Researcher: The target is colanic acid biosynthesis acetyltransferase, from Planctomycetota.

Target sequence: MTCERLDYLSRTPVVVTFWTSLGSGVWRITNGTLFRFPLPIFNFLRVGLLRLFGAKIGRDVFVESSVRVDAPWNLVIGDEVKIEKCVVLNAIGGVSIGSKCQISPYAHFCSANHDYTELSMRVLACPIVIEEDCWIAVDSFVGPNTRIGAGSLLASRSTAFGDLPAKSLLVGEPARRLRSAGGLFDTRNLDSVT

Starting binder sequence: SHAVKAEMKLFRKLLKELEKRLKELKEEIKEFKEENPDATPEEIQEMKDEFVEDNKDLYEAIKNSFMFLLNNGSEDDMYELSEFIDEMQKKLGI

Modeller: Every structure and binding effect discussed here is a computational prediction; none of it has been measured in an experiment.

Researcher: Step one is M67F, on the binder's second helix. M67 packs on the target's W135. What does the change do?

Modeller: It is predicted to bind far more tightly, so F67 joins the baseline. F67 keeps W135 and adds the target's L153. An aromatic ring probably suits this greasy, partly aromatic patch better than a flexible thioether chain.

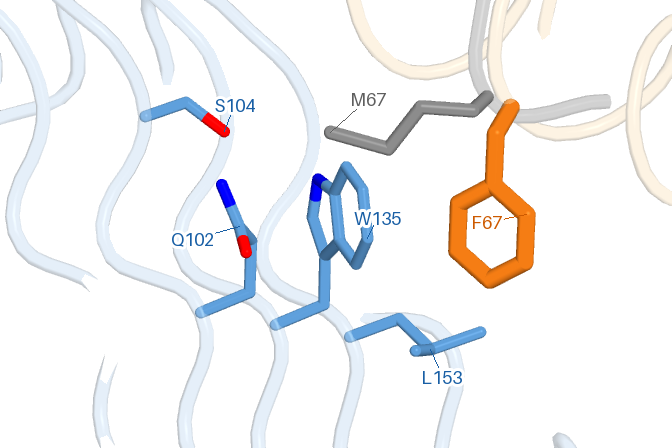
M67F, with the old side chain in gray, the new one in orange and the target's Q102, S104, W135 and L153 in blue. Throughout, dashed lines are the polar contacts of just the one model drawn; only those that persist from model to model count as bonds in the text.

Researcher: The next step joins K26G + N71D + K91L. K26, on helix 1, packs on the target's V193. N71, at the end of helix 2, hydrogen-bonds to S104, W135 and the backbone of V138, while its own backbone bonds to S156. K91, on helix 3, has no steady contact.

Modeller: The trio is a better predicted binder, and all three changes are carried forward. D71 keeps the side-chain hydrogen bonds and also packs on A137, though its backbone loses S156. G26 and L91 touch nothing steadily. Aspartate evidently can replace asparagine as a polar partner here, but the gain can't be assigned to any one change.

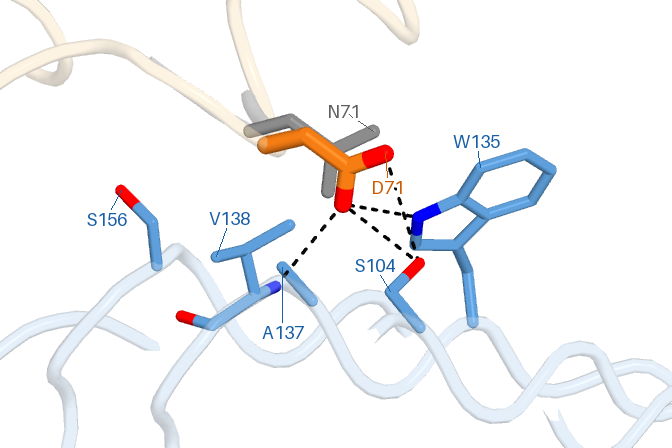
N71D beside the target's S104, W135, A137, V138 and S156.

Researcher: Now K33R + I62V + M78F. K33 and I62 make only marginal contact, with the target's T194 and F185. M78, on helix 3, packs on A155 and V171.

Modeller: This version is predicted to bind more weakly, so the baseline stays. F78 keeps both contacts and adds S156, but elsewhere E75 loses V171 and L92 loses its backbone pairing with D191. The bulkier ring may disturb its surroundings, though the three changes aren't separated.

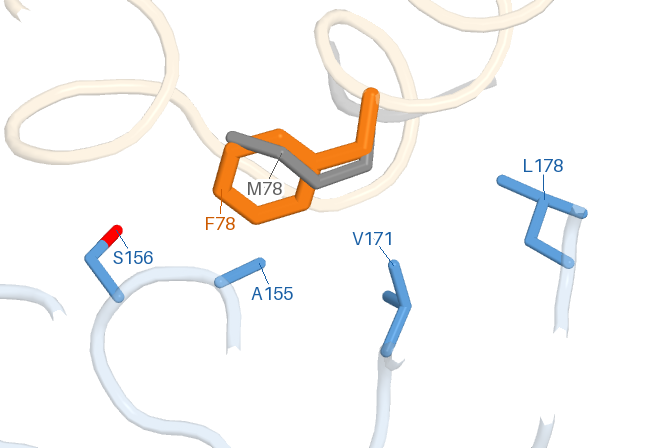
M78F beside the target's A155, S156, V171 and L178.

Researcher: What about E75Y alone? E75 sits at the start of helix 3 and packs on the target's V171.

Modeller: Predicted binding is about the same, and the baseline keeps E75. Y75 reaches much more of the target: R157, S158, V171, G172 and E173, with hydrogen bonds to E173 and the backbone of R157. Meanwhile, L70's backbone loses a bond to S156 and S82 loses one to R179. The new contacts may simply be offset by those losses.

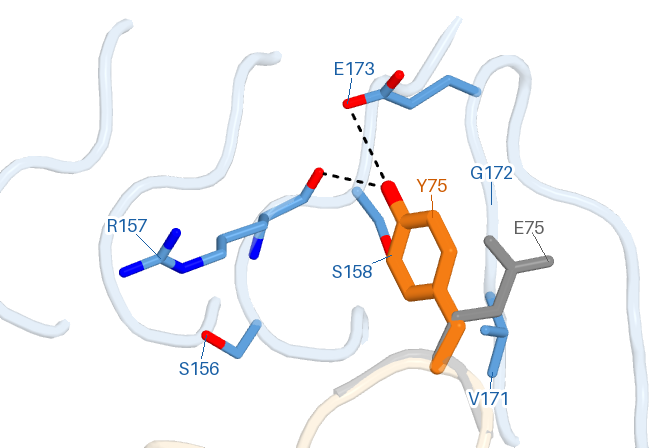
E75Y beside the target's S156, R157, S158, V171, G172 and E173.

Researcher: Then L70S + L92K. L70 packs on the target's W135, L153 and A155, and its backbone bonds to S156. L92, near the end of helix 3, packs on N189 and pairs through its backbone with D191.

Modeller: The pair is predicted to destabilize the complex severely, and the baseline is unchanged. The model can't place this variant reliably, so there are no new contacts to read. Both changes swap a greasy side chain for a polar or charged one, which likely costs hydrophobic packing; their shares are unknown.

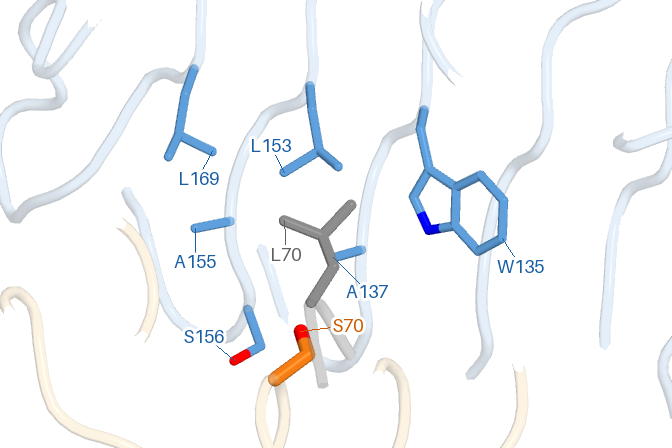
L70S beside the target's W135, A137, L153, A155, S156 and L169.

Researcher: The following step is K63E + M88R. K63, on helix 2, packs on the target's F185; M88, on helix 3, packs on L184 and F185.

Modeller: It is a poorer predicted binder and is not kept. E63 does form a salt bridge with the target's R188, but R88 has no steady contact, and I85 loses L169 and A181. One plausible reading is that the new charge pair doesn't repay the lost hydrophobic packing.

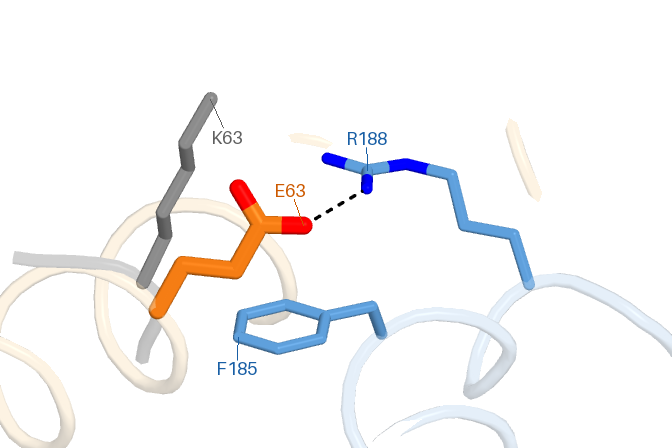
K63E beside the target's F185 and R188.

Researcher: L10K + F67M + L91K comes next. F67 packs on the target's W135, L153 and F185. L10 and L91 have no steady contact.

Modeller: Together they are predicted to weaken binding, so F67 and L91 remain in the baseline, as does L10. M67 holds W135 and F185 but drops L153; the two lysines touch nothing steadily. The lost contact fits the earlier preference for phenylalanine at 67, although the lysines could contribute.

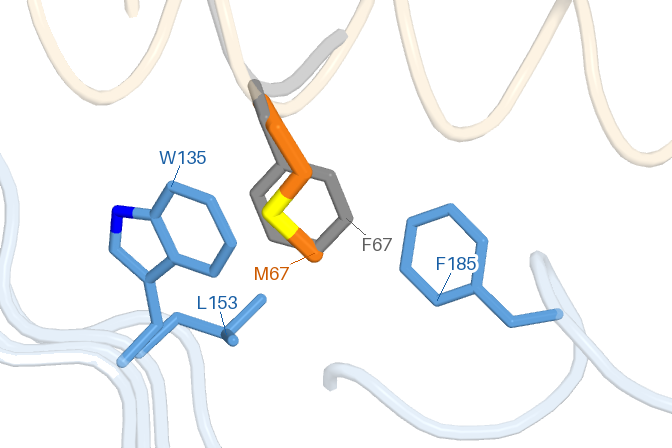
F67M beside the target's W135, L153 and F185.

Researcher: M88A is tried by itself. M88 packs on the target's L184 and F185.

Modeller: This single change is predicted to bind far more weakly, and M88 stays. A88 makes only slight contact with L184 and none with F185. Alanine is probably too small to fill the space methionine occupies.

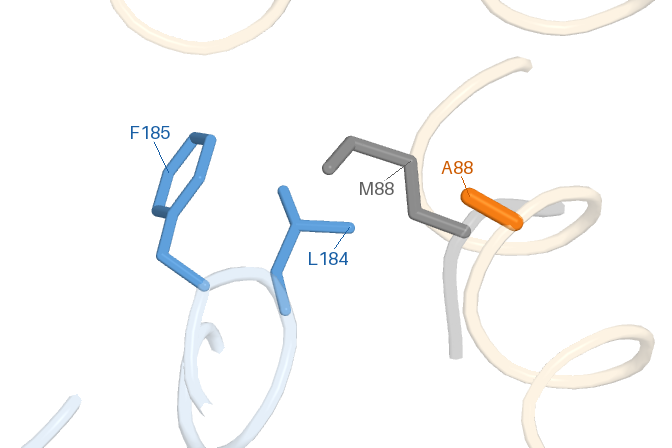
M88A beside the target's L184 and F185.

Researcher: Next is K48G + V52L, both on helix 2. K48 packs on the target's L190, and V52 on T187.

Modeller: The complex is predicted to be strongly destabilized; the baseline holds. Neither G48 nor L52 keeps a steady contact, and L92 loses its backbone pairing with D191, while Q89 gains a bond to the backbone of G182. Glycine has no side chain to reach L190 and can also loosen a helix, but the effects of the two changes can't be split.

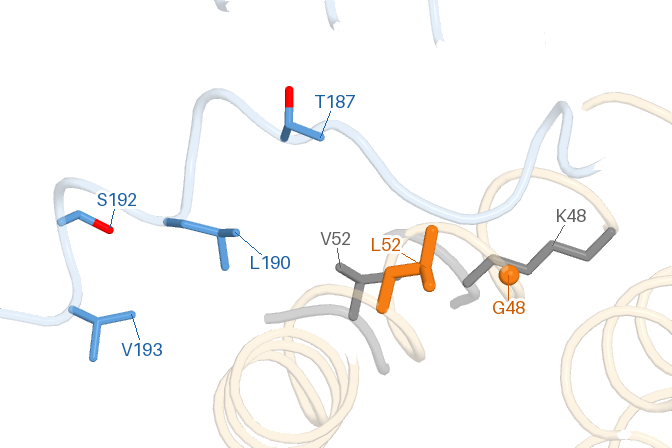
K48G and V52L beside the target's T187, L190, S192 and V193.

Researcher: How does K33L + F66M fare? K33 only grazes the target's T194. F66, on helix 2, packs on L153, L184 and F185.

Modeller: Far worse: it is a much poorer predicted binder, and F66 and K33 stay. M66 keeps L153 and F185 but loses L184, and neighbouring F67 loses L153. Losing the aromatic ring is a likely contributor, though K33L is a second variable.

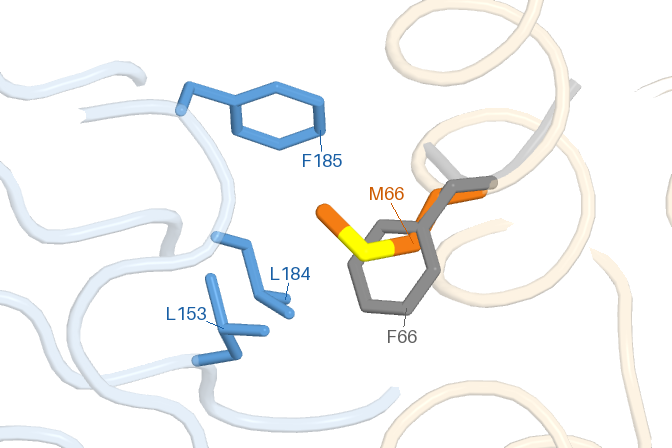
F66M beside the target's L153, L184 and F185.

Researcher: Take G26D + Y59R + Y79D. G26 has no steady contact, Y59 makes slight contact with the target's L190, and Y79, on helix 3, packs on L178.

Modeller: The combination is predicted to bind far more weakly, so none of it is adopted. R59 gains hydrogen bonds to the backbones of L190 and S192, yet D79 nearly loses L178, and K48 no longer packs on L190. Placing a charge at 79, beside a greasy leucine, may be part of the cost.

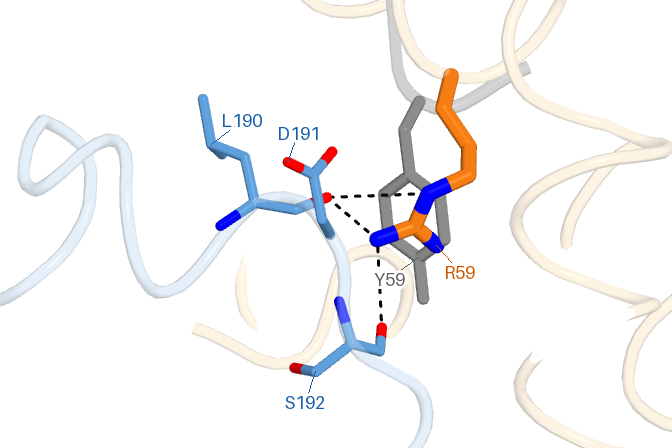
Y59R beside the target's L190, D191 and S192.

Researcher: D86K + Q89K affects two helix 3 residues. D86 forms a salt bridge with the target's R179, and Q89 hydrogen-bonds to the backbone of S180.

Modeller: It is predicted to destabilize the complex greatly, leaving the baseline as it was. No reliable placement emerges, so the new contacts are unknown. K86 would put a positive charge where a negative one had paired with R179, so repulsion is a reasonable suspect.

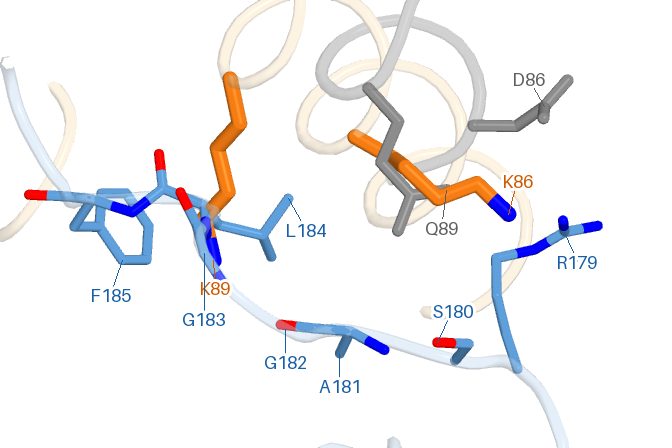
D86K and Q89K, laid onto the earlier design's pose, beside the target's R179, S180, A181, G182, G183, L184 and F185.

Researcher: Now Y59F + I94V. Y59 still only brushes the target's L190. I94, at the binder's C-terminal end, packs on G183 and N189.

Modeller: This pair is a better predicted binder, and both changes enter the baseline. F59 packs on T187, while V94 keeps G183 but drops N189. Elsewhere, L22 gains L190, and Q45 and K48 gain hydrogen bonds to the backbones of R188 and N189. Losing the tyrosine's hydroxyl may favour packing at 59, but the two changes aren't isolated.

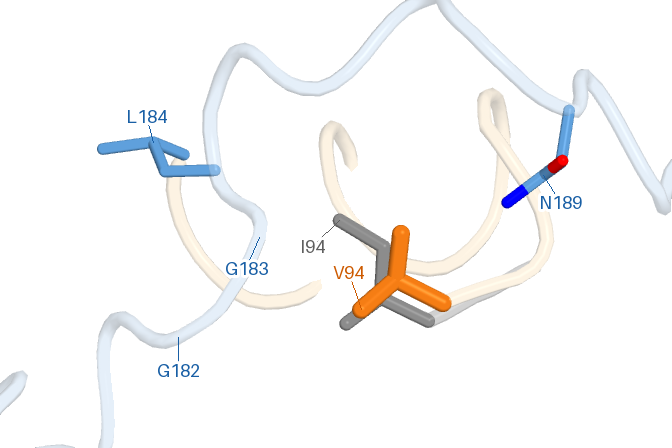
I94V beside the target's G182, G183, L184 and N189.

Researcher: F67N + L92F returns to two familiar positions. F67 packs on the target's W135, L153 and F185; L92 packs on F185 and pairs through its backbone with D191.

Modeller: Predicted binding is weaker, so the baseline retains F67 and L92. N67 keeps only W135. F92 packs on F185 and T187 but loses the pairing with D191. A small polar side chain probably can't replace the ring at 67, though L92F may also matter.

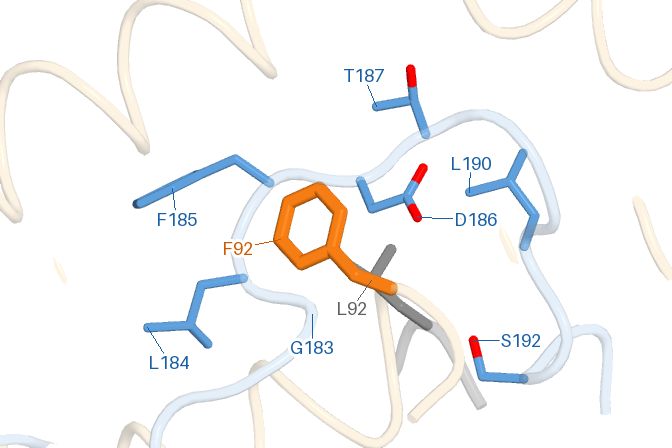
L92F beside the target's G183, L184, F185, D186, T187, L190 and S192.

Researcher: And F51N + I85L? F51, on helix 2, has slight contact with the target's L190. I85, on helix 3, packs on L169, R179, A181 and L184.

Modeller: The pair is a far poorer predicted binder and is rejected. N51 has no steady contact, and L85 keeps R179 and L184 but loses L169 and A181. Even a leucine of similar size and greasiness seems not to reproduce isoleucine's contacts, although F51N prevents a clean verdict.

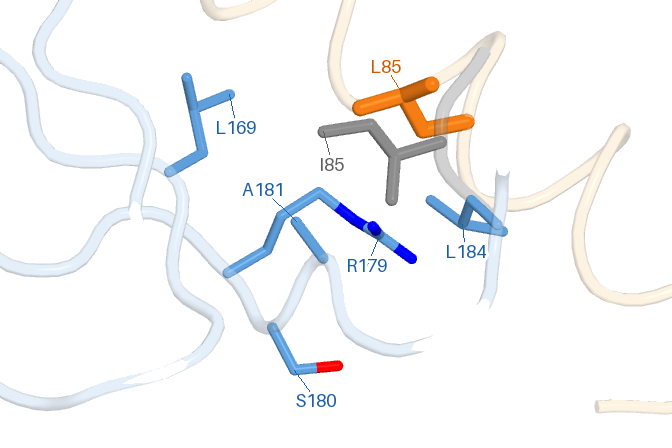
I85L beside the target's L169, R179, S180, A181 and L184.

Researcher: Which design stands as the overall best?

Modeller: The one carrying K26G + M67F + N71D + K91L + Y59F + I94V. It is predicted to bind far more tightly than the start.

Final binder sequence: SHAVKAEMKLFRKLLKELEKRLKELGEEIKEFKEENPDATPEEIQEMKDEFVEDNKDLFEAIKNSFFFLLDNGSEDDMYELSEFIDEMQKLLGV

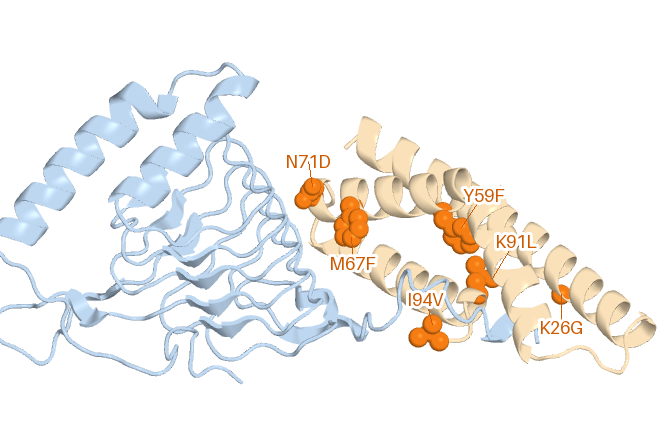
The whole complex, with the target in pale blue, the binder in pale orange and the side chains that differ from the start as orange spheres.

Researcher: So what does this target want from a binder?

Modeller: The predictions favor a greasy core on helices 2 and 3. F66, F67 and L70 cover the target's W135, L153, A155 and F185, while I85 and M88 cover L169, A181, L184 and F185. The clearest evidence is at 67, where phenylalanine beats methionine in a direct swap, and at 88, where alanine alone is very costly. Leucine at 70, phenylalanine at 66 and isoleucine at 85 are also favored, but their replacements were tested only alongside other changes.

Around that core, polar groups need specific partners. D71 suits S104, W135 and the backbone of V138; D86 suits the positive R179; Q89 reaches the backbones of S180 and G182. At the far end, K48 packs on L190 and F59 on T187. Position 75 looks tolerant, since glutamate and tyrosine come out about equal.

What to avoid, as far as these predictions go, is shrinking M88, putting polar or charged residues into the greasy core, or placing positive charge opposite R179. New contacts alone are a poor guide: E63 and R59 both gain polar bonds in combinations predicted to bind more weakly.